Edits to a minibinder against a bacterial nuclear transport factor 2 family protein

The target was a bacterial nuclear transport factor 2 family protein, or one domain of it: MSDVASQLFEREAIRELIARVGRLLDTKDFAAVIASFAEPGSYVLRAYSPEIGKEMIWMSVKRAELLRLLKESAEHVHDLADRTHQITVDQISLEKGEALARSTFSVFRTDMKGQSDLFAVGHYEDRLVKNGDTWLIDSRTVRLHTRMFTVPTPLPL

The starting binder had 82 residues: MKLRENSVLAHVPDWALAIELERGDKVVEVWWNKEDEDLANVVYYEGDKAIKMQITTRRRARRIARRLEREGYEVEVTPFER

The predicted pose of the binder on its target:
Amino acid sequence: MSDVASQLFEREAIRELIARVGRLLDTKDFAAVIASFAEPGSYVLRAYSPEIGKEMIWMSVKRAELLRLLKESAEHVHDLADRTHQITVDQISLEKGEALARSTFSVFRTDMKGQSDLFAVGHYEDRLVKNGDTWLIDSRTVRLHTRMFTVPTPLPL
Amino acid sequence: MKLRENSVLAHVPDWALAIELERGDKVVEVWWNKEDEDLANVVYYEGDKAIKMQITTRRRARRIARRLEREGYEVEVTPFER
Repeated sequence: MSDVASQLFEREAIRELIARVGRLLDTKDFAAVIASFAEPGSYVLRAYSPEIGKEMIWMSVKRAELLRLLKESAEHVHDLADRTHQITVDQISLEKGEALARSTFSVFRTDMKGQSDLFAVGHYEDRLVKNGDTWLIDSRTVRLHTRMFTVPTPLPL
Repeated sequence: MKLRENSVLAHVPDWALAIELERGDKVVEVWWNKEDEDLANVVYYEGDKAIKMQITTRRRARRIARRLEREGYEVEVTPFER
């Protein structure tokens, strides 16, 4: 397999992983979301404050705590609306068993009456590692553009 | 406090409840981030249902709290360990 073909295969695998995690979040398959992360795995949620000109860390957790938060947030808030992630992988930098990926996302919320609204916008910065034949997220930073939520839920995006 | 059990941030350890404002069935919680001294989260309730959440600065959150107090909200401040 040529180096070009091998790189294309790995890039496609990474794109599929990133898209799959969005779908798994949407279907609330939290065990599968966590299975997409390497151990110990990190997840950081940041929001930029124009007022003070700096990024603020909203949440910073490891893989095990992320699973707990996903489950408790879903139970605690009890939002019956559907969410749909739309994700575009903007850039992948691939090097020997590791990768960096930047993706832009929009999350739509569809309520029980069928009305769909924009819920959140931001981007992911992912560090990925390959374990055997499988790519896993070693570190995800979520950079939120949205800072106001009309249905409060601390569910990881 | 009754809303402690229904608070949307109660299970997220990064946040500490700092100010609670009440007027009738409306409640507003102001939370400080334990690690970022500039960061606040403001959560709005009607009855026991959370209807809005805003990630913002502590300065803006204090402005919101003062405005709500002027509008007749009762204010309870909880000591916050930094």

All structures and binding outcomes described here were computed, and none was measured.

The first variant, Leu9Glu/Asp36Glu/Met53Gln/Arg59Ile, came out about level with the start. The binder lost position 9's contact with target Trp58 and position 59's salt bridge to target Glu51, while Gln53 reached target Trp58 and the Thr153 backbone, and Glu36 met target Met56. Gains may have offset losses. The start remained the working design.

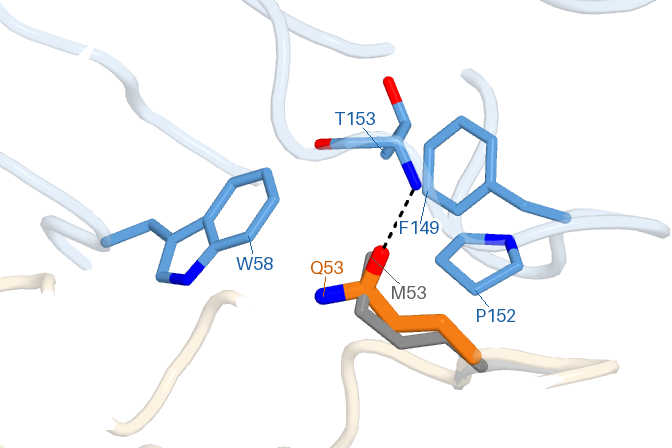
Met53Gln is shown with the old side chain gray, the new one orange, and target Trp58, Phe149, Pro152 and Thr153 blue. The close-ups each come from a single predicted structure, whose polar contacts are dashed; the discussion ignores those that don't recur across predictions.

Asn41Leu, in the binder's third strand, was predicted to be harmless but no improvement, and was not kept. Leucine lay against target Trp58, which asparagine had only grazed, but binder Leu9 lost that ring and nearby loop contacts lapsed, perhaps cancelling the benefit.

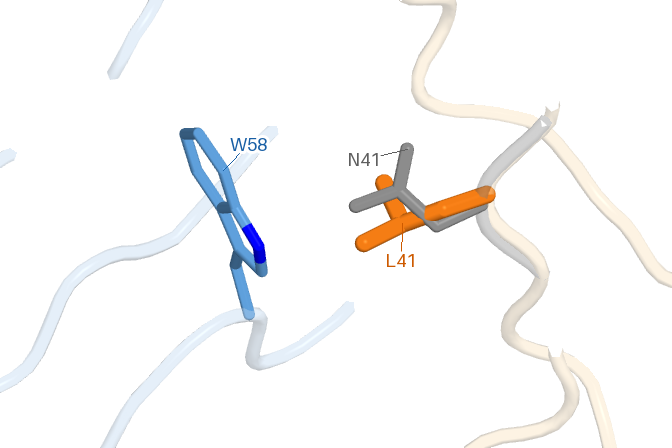
Asn41Leu is shown beside target Trp58.

Ile55Gln, in the fourth strand, was predicted to weaken binding. Isoleucine had rested against target Trp58 and Phe149 while its backbone hydrogen-bonded to that of target Arg147. The variant could not be placed reliably; a polar amide probably suits this aromatic patch poorly.

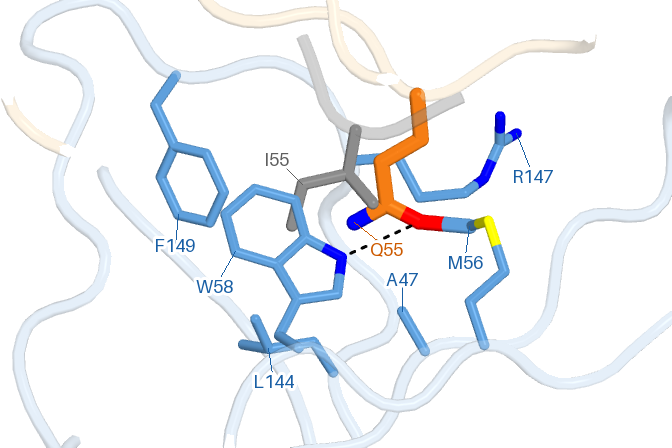
Ile55Gln is shown with target Trp58, Arg147 and Phe149.

Lys52Arg, on the same strand, came out ahead in the prediction and became the working design. Both side chains touched target Met148, though arginine's flat guanidinium group may cover it better. Elsewhere, binder Asn41 gained a hydrogen bond to target Trp58, and binder Val8 left target Val77.

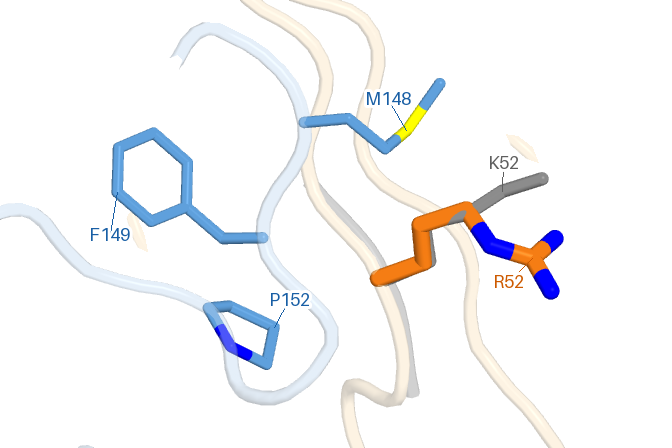
Lys52Arg appears beside target Met148, Phe149 and Pro152.

With Glu5Gln/Asn6His/Val8Glu/Arg52Val, predicted affinity was far lower, and the binding position was uncertain. Binder Val8, in a loop near the N-terminus, had touched target Pro152 and Pro154. A charge against those prolines could be costly, as could shortening binder Arg52, but neither effect was isolated.

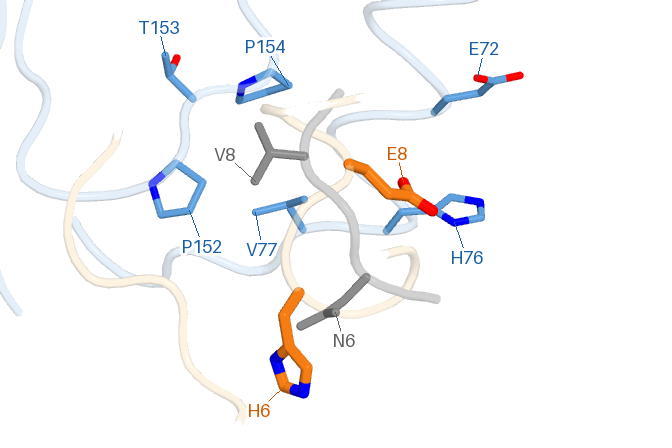
Val8Glu and Asn6His appear with target His76, Pro152 and Pro154.

Trp15Lys/Ile51Asn/Arg52Gln/Ile55Tyr was far inferior by the score and gave no dependable complex. Binder Trp15 and Ile55 had both leaned on target Trp58. Introducing a charge at one and a bulky ring at the other may have disrupted that cluster, though any of the edits could have contributed.

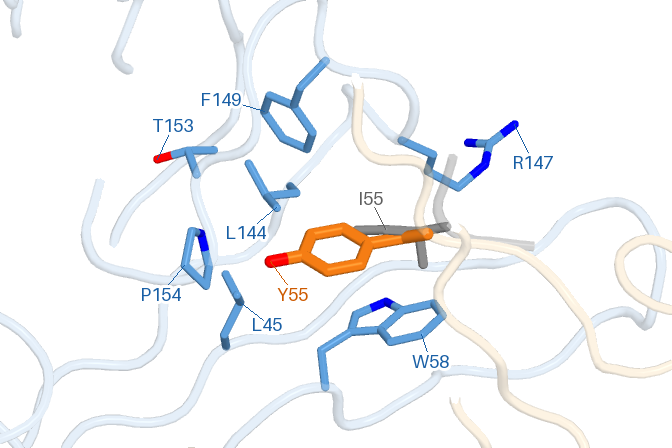
Ile55Tyr is drawn near target Trp58, Leu144 and Phe149.

Leu3Ile/Glu35Asp/Leu39Met/Gln54Asn was predicted to be helpful, and all four edits were carried forward. In the third strand, flexible Met39 kept leucine's contacts with target Met56 and Trp58 and added Ile57. Binder position 54 still touched target Met148, positions 3 and 35 made no lasting contact, and binder Arg59 formed a salt bridge to target Glu51. No single edit can be credited.

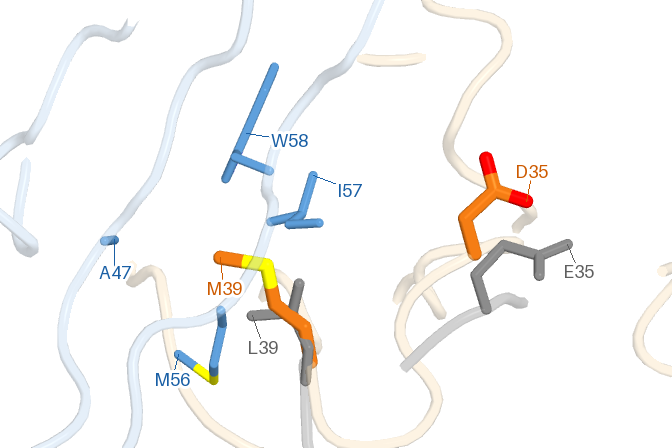
Leu39Met and Glu35Asp are drawn with target Met56, Ile57 and Trp58.

Asp14Met fell far behind in the prediction. This loop aspartate had hydrogen-bonded to the backbone of target Ser60, and the variant found no convincing placement. Either the lost bond or the longer, nonpolar side chain could have mattered.

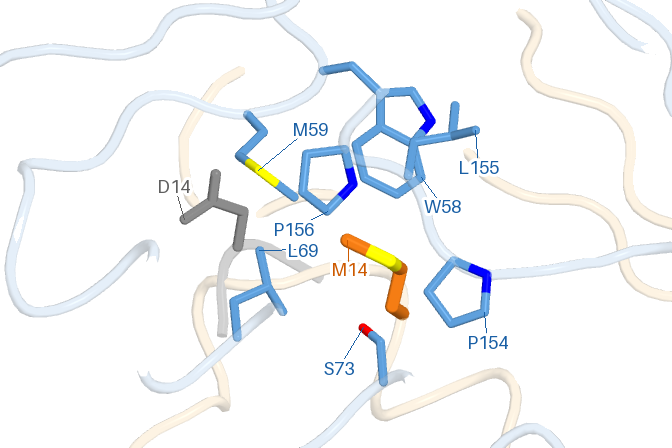
Asp14Met is overlaid on the earlier design's pose, near target Trp58, Met59 and Leu69.

Val8Lys/Asp38Ala/Met39Ile/Ile55Phe was predicted to be very harmful, leaving the complex poorly defined. It removed binder Asp38's salt bridge to target Lys54, put a charge at position 8, and reshaped two side chains bordering target Trp58. Those two stayed hydrophobic, but a branched residue and a rigid ring may have fitted less well.

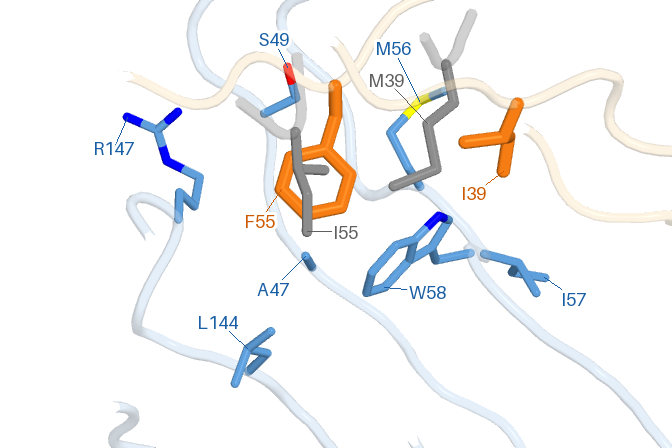
Ile55Phe and Met39Ile are shown with target Ala47, Met56 and Trp58.

For His11Asn/Pro13Met/Asn41His/Thr57Val, predicted affinity was much lower, with no trustworthy arrangement of the chains. Binder His11, Asn41 and Thr57 had hydrogen-bonded to target Ser73, Trp58 and Glu51, respectively. Valine resembles threonine in shape but lacks its hydroxyl, one of several possible causes.

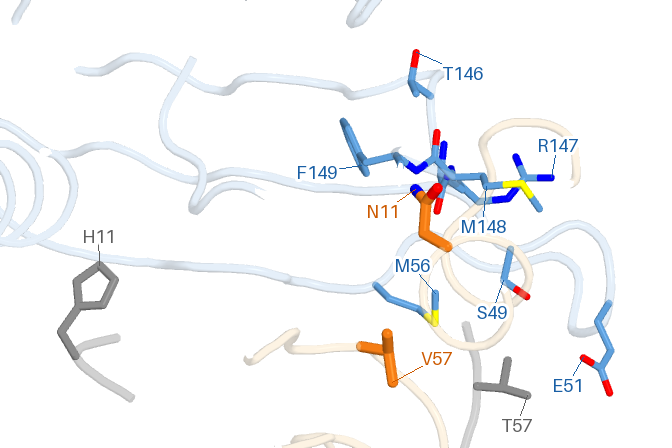
His11Asn and Thr57Val are overlaid on the earlier design's pose, with target Ser49, Glu51 and Arg147.

Arg52Asn was inferior by the score. The short asparagine lost target Met148 and only brushed Phe149, Thr150 and Pro152, while binder Arg59 lost its salt bridge. This suggests that position 52 needs length to reach the methionine.

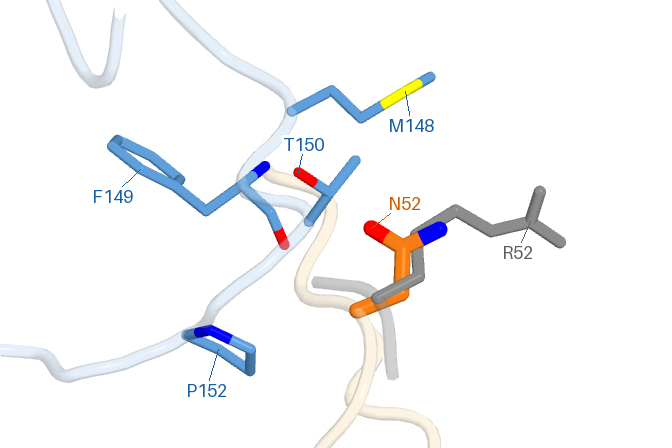
Arg52Asn appears beside target Met148, Phe149, Thr150 and Pro152.

Asp36Tyr was predicted to weaken binding greatly. The loop aspartate had touched target Met56 and hydrogen-bonded to the backbone of target Ile57. The variant could not be positioned with confidence, plausibly because a large ring cannot reproduce that close polar fit.

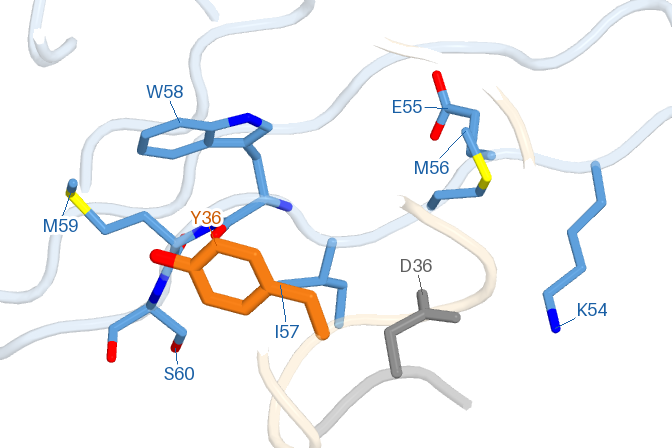
Asp36Tyr is overlaid on the earlier design's pose, beside target Met56, Ile57 and Trp58.

Leu9Phe was predicted to strengthen binding and joined the working design. Leucine had touched only target Trp58, whereas phenylalanine spanned Trp58 and Pro154. Aromatic rings sit well against both tryptophan and proline, which likely explains the gain. Binder Asp36, Asp38 and Val43 also gained contacts with target Ile57, Met56 and Pro152, respectively.

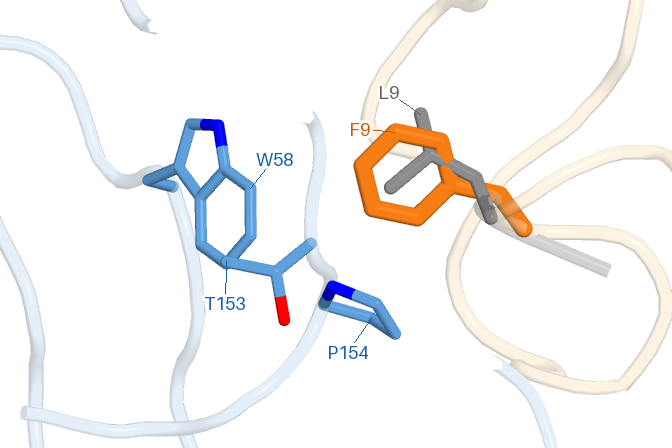
Leu9Phe is shown with target Trp58, Thr153 and Pro154.

Ser7Val/Asp38Glu/Ala50Ser/Arg52Gln came out far behind in the prediction. Binder position 7 lost its backbone hydrogen bond to target His76, position 50 loosened from target Pro152, and Phe9 left target Pro154. Binder Glu38 still paired with target Lys54, and Gln52 still met target Met148, so the cost may reflect several scattered losses.

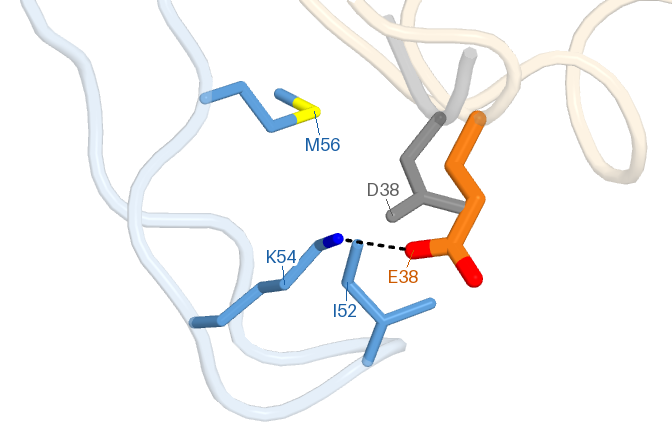
Asp38Glu is drawn with target Ile52, Lys54 and Met56.

Val8Tyr was far inferior by the score. Valine had nestled against target Pro152, Thr153 and Pro154; tyrosine kept Pro154 but otherwise turned to target Trp58 and Ser73. Binder Ser7 lost its bond to target His76 and Phe9 lost target Pro154, suggesting that the ring displaced its loop neighbours.

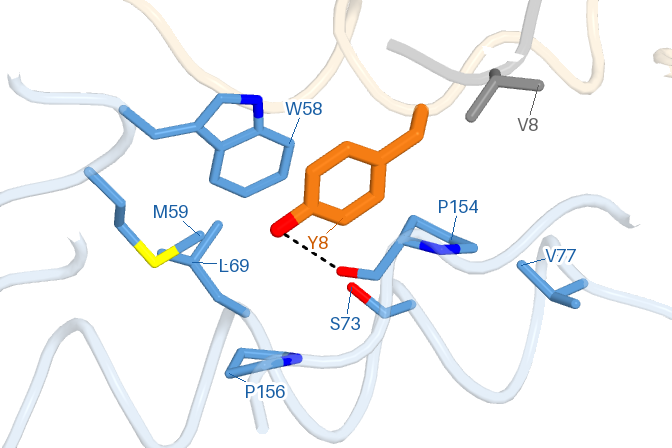
Val8Tyr appears among target Trp58, Ser73 and Pro154.

Asp14Ser/Met39Ala/Arg60Lys/Arg63Tyr left predicted affinity about unchanged and was not adopted. Binder Ala39 kept target Met56 but lost Trp58, and helix position 63 lost its salt bridge to target Glu51. Binder positions 14 and 60 stayed peripheral. The contacts do not explain this tolerance, but neither Met39 nor Asp14 was indispensable, so the earlier Asp14Met result may have reflected bulk or lost polarity.

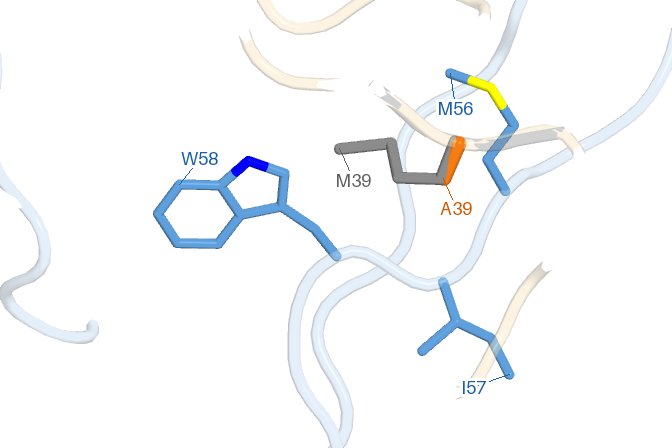
Met39Ala is shown with target Met56, Ile57 and Trp58.

Asn6Thr was predicted to be harmful. Both loop residues only skimmed target His76, but binder Val8 lost target Pro152 and binder Asp38 lost target Met56. Branched threonine may have altered the loop's shape.

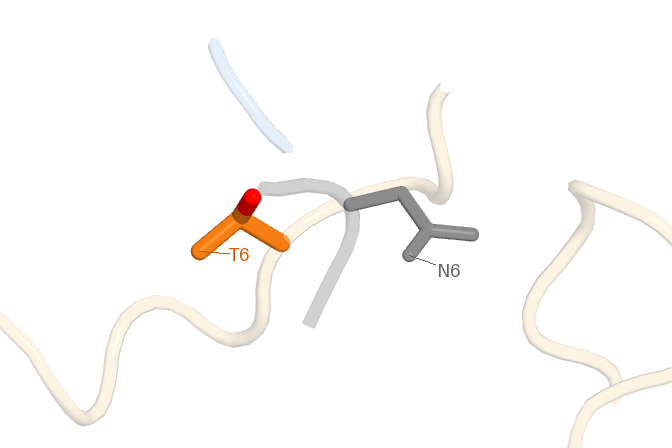
Asn6Thr is shown with no target residue near enough to draw.

Predicted affinity was lower with Glu5Ser. This loop position stayed at the fringe of target His76, while binder Asp36 and Asp38 lost packing against target Ile57 and Met56, respectively. The local contacts offer no explanation.

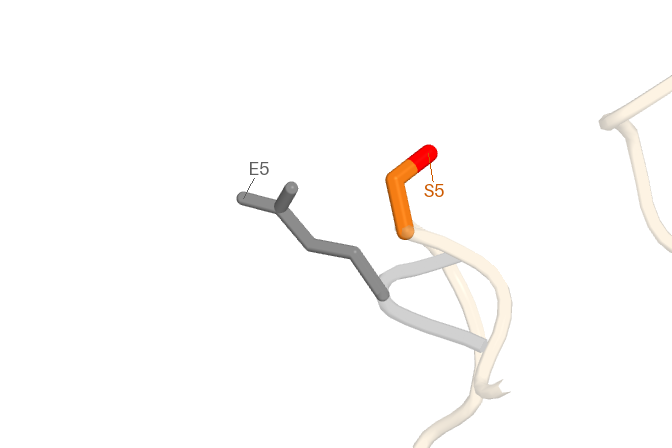
Glu5Ser appears without any target residue in drawing range.

The best design overall carried Leu3Ile/Leu9Phe/Glu35Asp/Leu39Met/Lys52Arg/Gln54Asn. It was far superior to the start by the score, with a confidently predicted interface. Its sequence was: MKIRENSVFAHVPDWALAIELERGDKVVEVWWNKDDEDMANVVYYEGDKAIRMNITTRRRARRIARRLEREGYEVEVTPFER

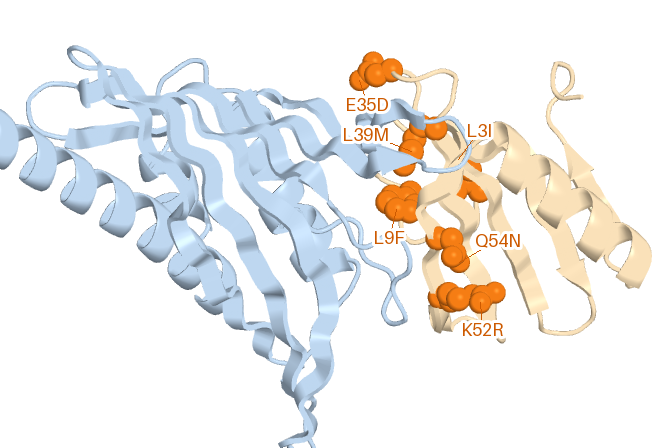
The final complex is shown with the target pale blue, the binder pale orange, and side chains that differ from the start as orange spheres.

The predictions favor a binder that pairs its backbone at positions 53 and 55 with target Phe149 and Arg147 and surrounds target Trp58 with hydrophobic side chains, including Phe9, Trp15 and Ile55. Single edits support an aromatic ring at binder position 9, a long arginine at 52, compact valine at 8, isoleucine at 55 and aspartate at 36. Around this core, the modelled binder pairs Asp38 with target Lys54 and its helix arginines with target Glu51, though each arginine was replaceable within a combined variant.

The predictions disfavor tyrosine at binder positions 8 and 36, methionine at 14, a short side chain at 52 and a polar one at 55. They also favor keeping binder Glu5 and Asn6, although these hardly reach the target.